Engineer: The target is a Nudix hydrolase domain-containing protein: MSSEPQLLHEVVITAIVVKDGKYLITRRAPTKKRFGGMWTVPGGKLETNDYVNLPKDTKDYWYNVLEQVLRREVKEEVGLAIKNIEYVTSLATIHADGAPSLVISCMADWESGEVALQESETD

The starting design is an 86-residue minibinder: VDLDLENLDLEDLLSEIAAWIEFRGGFSDPESLDAYALFEIEREGDSIEIDFIVKDRDNQARSLSVTSDDPEELGERFLDALERAQ

How does it sit?

Analyst: All structures and outcomes here are predictions, with no measurements behind them. The binder's first strand pairs with the target's Tyr23, Ile25 and Arg27 through backbone hydrogen bonds. Its helices cover target Ile16, Ile25 and Trp39, and a loop reaches target Arg28 and Glu77.

Engineer: Binder Phe27's backbone bonds to target Arg28, Tyr36 rests on target Leu24, Thr26, Val115 and Leu117, and Phe78 grazes target Ile25. How does F27W/Y36L/F78Y bind compared with the start?

Analyst: More weakly, by prediction. Trp27 reaches target Gly43, Gly44 and Glu73, Leu36 keeps the tyrosine's partners, and Tyr78 has no stable contact. Losing the Arg28 bond may matter, but no substitution is isolated.

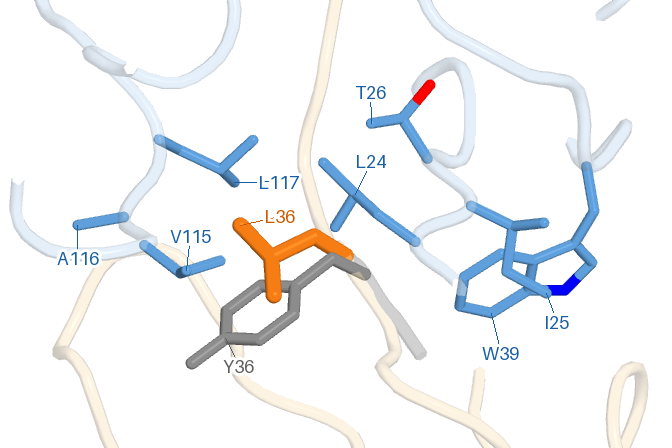
Y36L beside target Leu24, Thr26, Val115 and Leu117, with the old side chain gray, the new orange and target residues blue. Each close-up shows one of several predicted models, with close polar atoms joined by dashes; a bond that most other predictions lack is treated as absent in the text.

Engineer: Binder Ser28 brushes target Arg28, Phe27's partner. How's binding affected by F27A/S28G?

Analyst: Positively, in the model, making this the running best. Neither new residue holds a contact, but binder Arg24 now meets target Met38. That Arg28 bond appears dispensable, and smaller residues may let the loop settle.

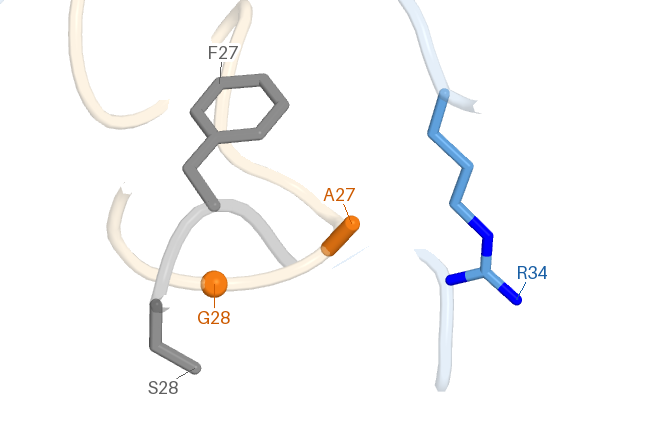
F27A/S28G near target Arg34, with the old binder overlaid on the new pose.

Engineer: Binder Ala19 has no lasting contact, while Leu33 now lies against target Thr26 and Val78. If we make A19I/L33P, do we lose affinity?

Analyst: No, predicted affinity rises, and both carry forward. Ile19 meets target Ile16, and Pro33 meets target Thr26, Glu77 and Leu117. The pose shifts, adding hydrogen bonds from binder Ser15 and Glu22 to target Tyr23 and Ser105, respectively. Proline may stiffen the approach to the strand, though either substitution could be responsible.

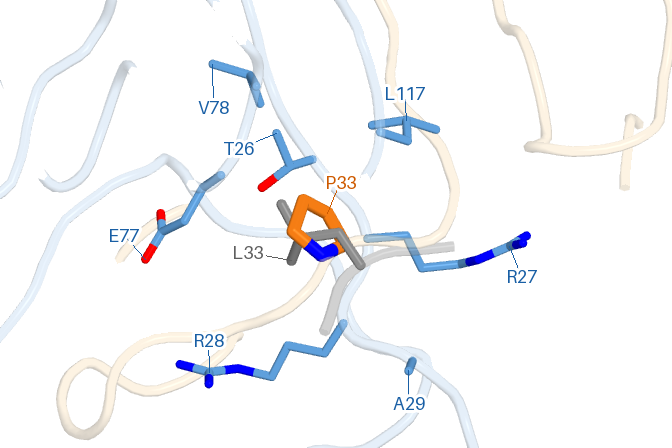
L33P among target Thr26, Glu77, Val78 and Leu117.

Engineer: Binder Ala18 touches target Ile16, Gly25's backbone bonds to target Arg28, and Pro30 skims target Lys32, Gly43 and Glu77. Is A18R/G25A/P30T tolerated without loss of affinity?

Analyst: No, computed affinity drops. The binder shifts, Arg18 only grazes target Val88 and Ser105, and Ala25 and Thr30 hold no contact. Arginine probably suits the hydrophobic Ile16 patch poorly.

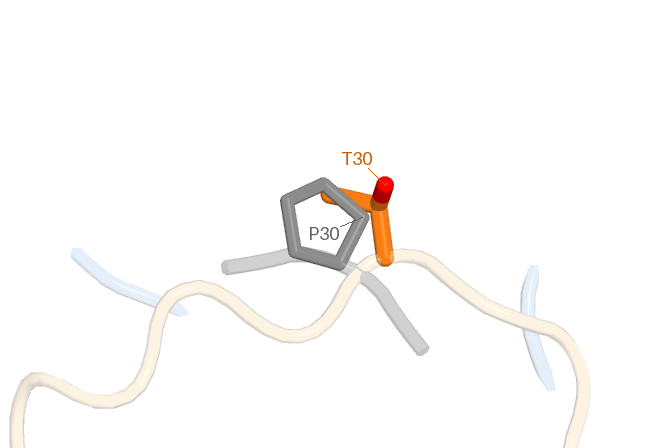
P30T, with the old binder overlaid on the new pose and no target residue close enough to draw.

Engineer: Binder Leu14 touches target Tyr23, Ala27 touches target Val103, and Ala37 pairs with target Ile25 against Trp39. Is binding worse or better with L14V/A27M/A37M?

Analyst: Far worse, as modelled. All three keep their partners, and Met27 adds target Thr93, but binder Ser15, Ile19 and Asp56 lose theirs. Methionine at 37 may crowd the paired strands.

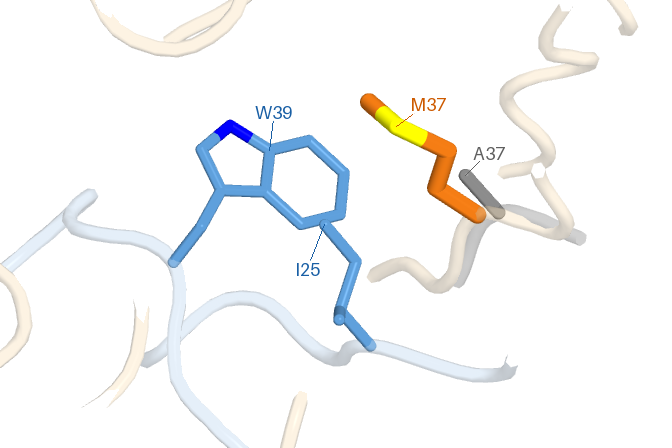
A37M against target Ile25 and Trp39.

Engineer: Binder Gly26's backbone bonds to target Arg28, and Gly28 brushes target Val12, Arg28 and Gly44. Tighter or looser after G26V/G28V?

Analyst: Looser, by prediction. Val26 loses that bond and grazes target Val103, while Val28 reaches target His95. Binder Ala27 and Glu31 lose contacts too, suggesting the loop needs backbone angles that branched valine disfavors.

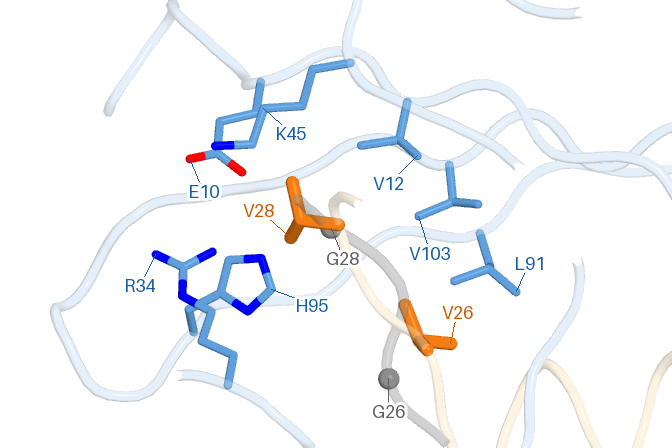
G26V/G28V near target Val12, His95 and Val103.

Engineer: Binder Ile21 sits on target Ile25 and Trp39, and Leu38 on target Lys22 and Leu24. Describe how I21F/L38K binds compared with the running best.

Analyst: It is predicted to bind much more weakly. Phe21 adds target Thr40, but Lys38 abandons target Leu24, and binder Phe23 leaves target Leu91. The ring may displace the helix, or lysine may sit poorly beside the target's positive Lys22.

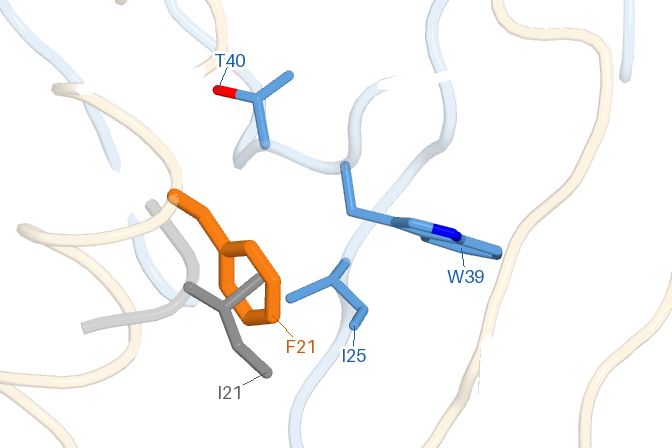
I21F against target Ile25, Trp39 and Thr40.

Engineer: Binder Glu31's backbone bonds to target Glu77, Val54 touches target Trp39, and Gln86 hydrogen-bonds to target Arg27. How's binding affected by E31A/V54A/Q86F?

Analyst: It isn't, really, in the model, so the running best stays. Ala31 meets target Lys32, and Ala54 loses contact. Phe86 lands on target Trp39, perhaps compensating.

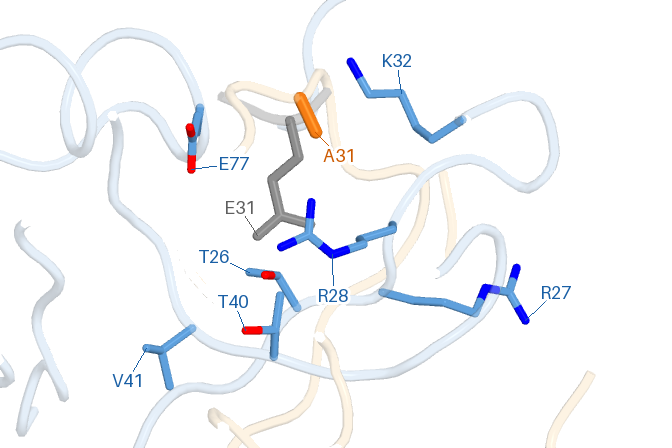
E31A near target Arg28, Lys32 and Glu77.

Engineer: Binder Leu79 grazes target Trp39, which Ala37 touches along with target Ile25. If we make A37M/L79F, do we lose affinity?

Analyst: Yes, predicted affinity falls sharply. Met37 keeps the strand pairing, Phe79 has no stable partner, and binder Ser15 and Ile19 lose contacts again. Two large losses now share A37M, which suggests limited room there without proving it.

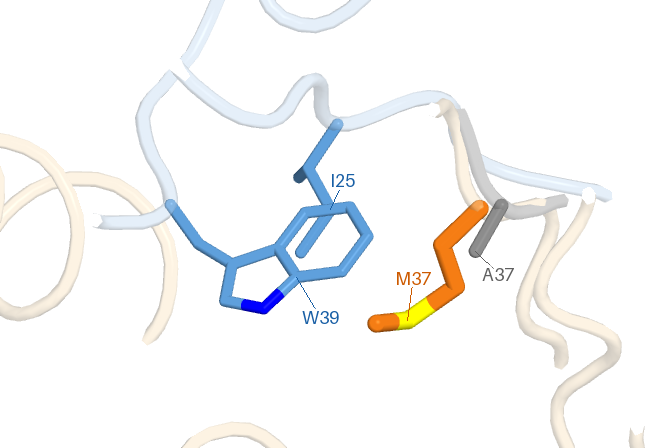
A37M beside target Ile25 and Trp39.

Engineer: Binder Gly26 and Glu31 bond through their backbones to target Arg28 and Glu77, respectively. Asp34 holds target Arg27 by backbone pairing and a salt bridge. Is G26K/E31L/D34W tolerated?

Analyst: No, modelled affinity is lost, and the pose moves. Lys26 skims target Gly37 and Met38, Leu31 disengages, and Trp34 meets target Trp39 while retaining a backbone bond to Arg27. The missing salt bridge plausibly contributes.

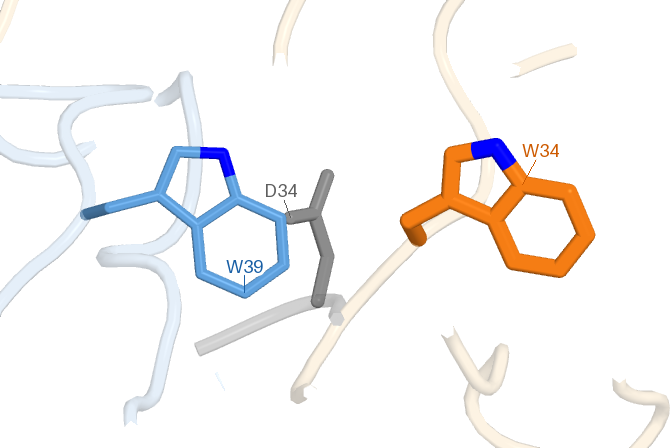
D34W beside target Trp39, with the old binder overlaid on the new pose.

Engineer: Binder Gly25 bonds to target Arg28, and Arg57 to the backbone of target Gln118. Tighter or looser after G25W/R57Y?

Analyst: Neither, really, by prediction, so neither is kept. Trp25 retains the backbone bond and covers target Met38 and Trp39, while Tyr57 lies on target Leu117 and Ser120. The new packing may offset contacts lost by binder Ser15, Ile19 and Ile21.

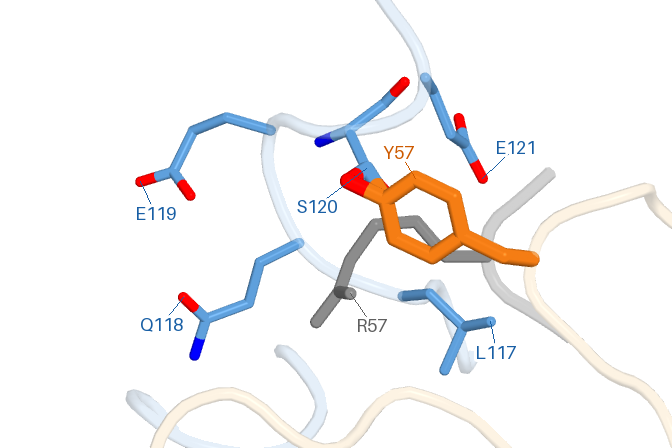
R57Y beside target Leu117, Gln118 and Ser120.

Engineer: Binder Leu14 touches target Tyr23, Ala27 touches target Val103, and Phe39 pairs with target Tyr23 while covering Ile25. Is binding worse or better with L14R/A27E/F39Y?

Analyst: Worse, as computed. Those contacts persist, and Glu27 adds hydrogen bonds to target Arg28 and His95, but binder Ser15, Glu31 and Asp56 lose polar contacts. Stripping water from more polar side chains at hydrophobic sites may cost more than the new bonds repay.

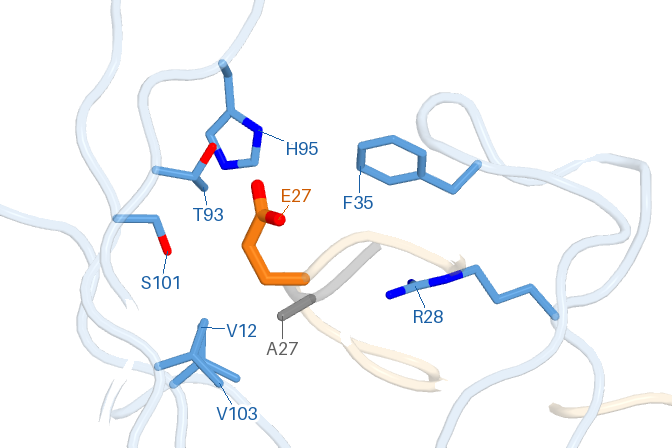
A27E near target Arg28, His95 and Val103.

Engineer: Binder Glu31, Ala37 and Gln86 bond to target Glu77, Ile25 and Arg27, respectively. How does E31D/A37P/Q86S compare with the running best?

Analyst: Predicted binding is far weaker, and the placement is too uncertain to read contacts. Proline lacks the amide hydrogen used in strand pairing, making A37P the likeliest cause.

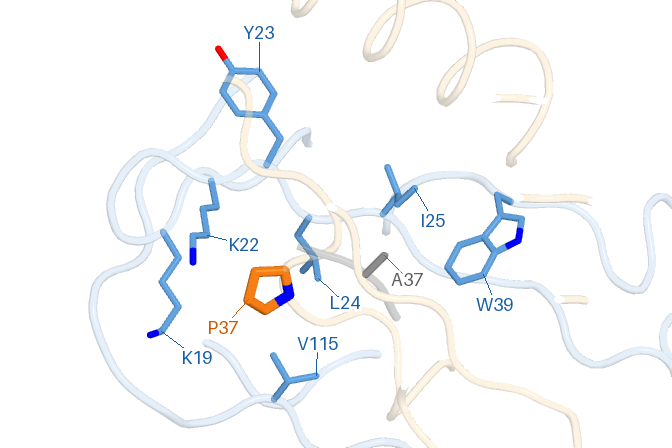
A37P near target Ile25 and Trp39, with the variant overlaid on the earlier pose.

Engineer: Binder Phe23 rests on target Leu91, and Phe39 on target Tyr23 and Ile25. How's binding affected by F23W/F39H?

Analyst: Very negatively, in the prediction, with no reliable arrangement of the complex. Histidine may weaken the hydrophobic cover, or tryptophan may be too large.

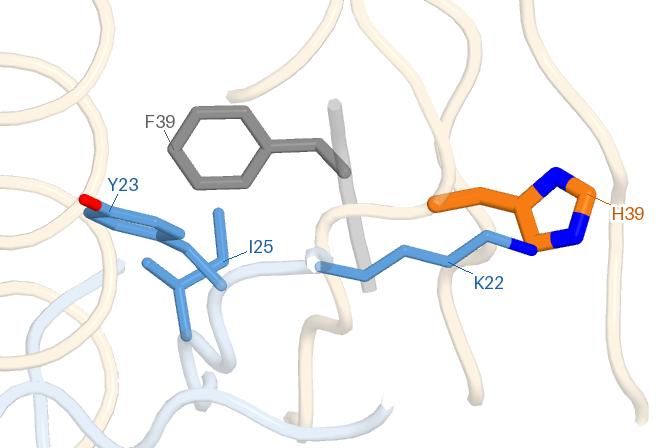
F39H near target Lys22, Tyr23 and Ile25, with the variant overlaid on the earlier pose.

Engineer: Binder Leu14 touches target Tyr23, Ser15 hydrogen-bonds to it, and Pro30 skims target Lys32, Gly43 and Glu77. If we make L14M/S15R/P30A, do we lose affinity?

Analyst: No, we are predicted to gain it, and this becomes the running best. Met14 keeps target Tyr23, Arg15 lies against target Met107, and Ala30 lightly brushes the surface around target Arg28 and Glu77. Binder Asp29 gains a salt bridge to target Lys32, although Ile19 leaves target Ile16. New helix packing or a freer loop could explain the gain.

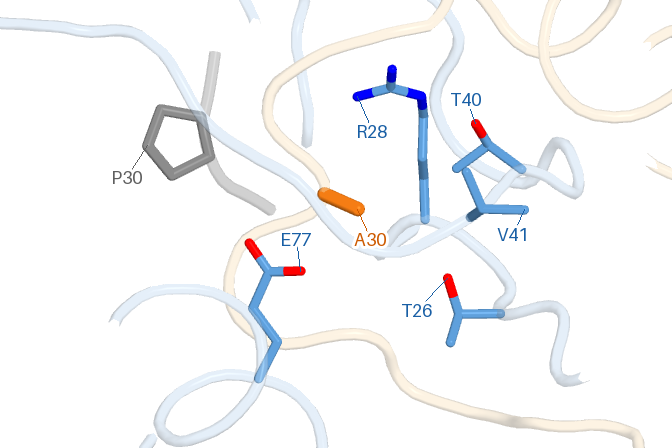
P30A near target Thr26, Arg28 and Glu77, with the old binder overlaid on the new pose.

Engineer: Besides that bridge, binder Asp29 has a backbone bond to target Arg28, and Ser32 hydrogen-bonds to target Gln118. Is D29A/S32D tolerated?

Analyst: Yes, with expected affinity about unchanged, so the running best stands. Ala29 keeps the backbone bond, Asp32 only grazes its neighbors, and binder Pro33 gains target Leu117. The salt bridge seems dispensable.

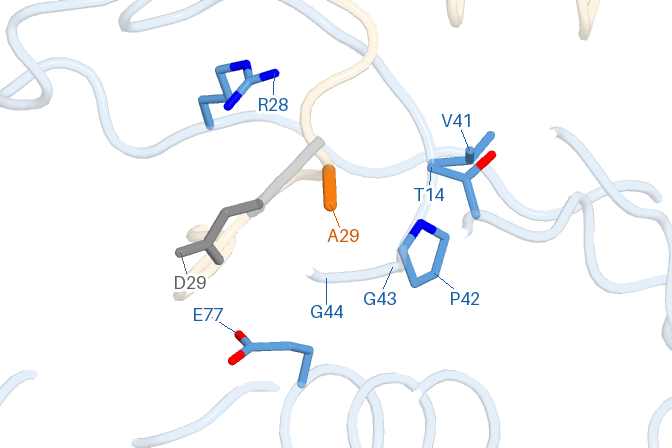
D29A near target Arg28, Gly43 and Glu77.

Engineer: Which design is best overall?

Analyst: The one combining F27A/S28G, A19I/L33P and L14M/S15R/P30A: VDLDLENLDLEDLMREIAIWIEFRGGAGDAESPDAYALFEIEREGDSIEIDFIVKDRDNQARSLSVTSDDPEELGERFLDALERAQ

It is predicted to bind far better than the start, with a confidently modelled interface.

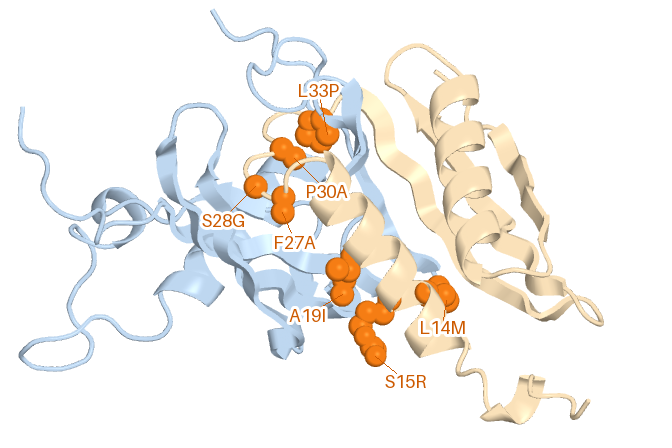
The final complex, with the target pale blue, the binder pale orange and side chains that differ from the start as orange spheres.

Engineer: What does this target want from a binder?

Analyst: The predictions favor a strand whose Asp34, Ala35, Ala37 and Phe39 pair with target Arg27, Ile25 and Tyr23. Substitutions come in groups, so individual preferences are inferred: an acid at binder position 34, a small side chain at 37, leucine at 38 and phenylalanine at 39.

On the binder's first helix, they favor Met14 and Arg15 against target Tyr23 and Met107, small Ala18 over target Ile16, and hydrophobic Ile21 and Phe23 against target Ile25, Trp39 and Leu91, with Glu22 supplying hydrogen bonds. The loop fares best with small residues at 26 to 28 and 30, backbone bonds to target Arg28, and Pro33 before the strand.

They disfavor methionine or proline at binder position 37, valines replacing the loop glycines, and charge at 18 or 27. Above all, alongside those changes at 37, they warn against the pairs that enlarge Ile21 or Phe23 while making the strand's hydrophobic contacts polar.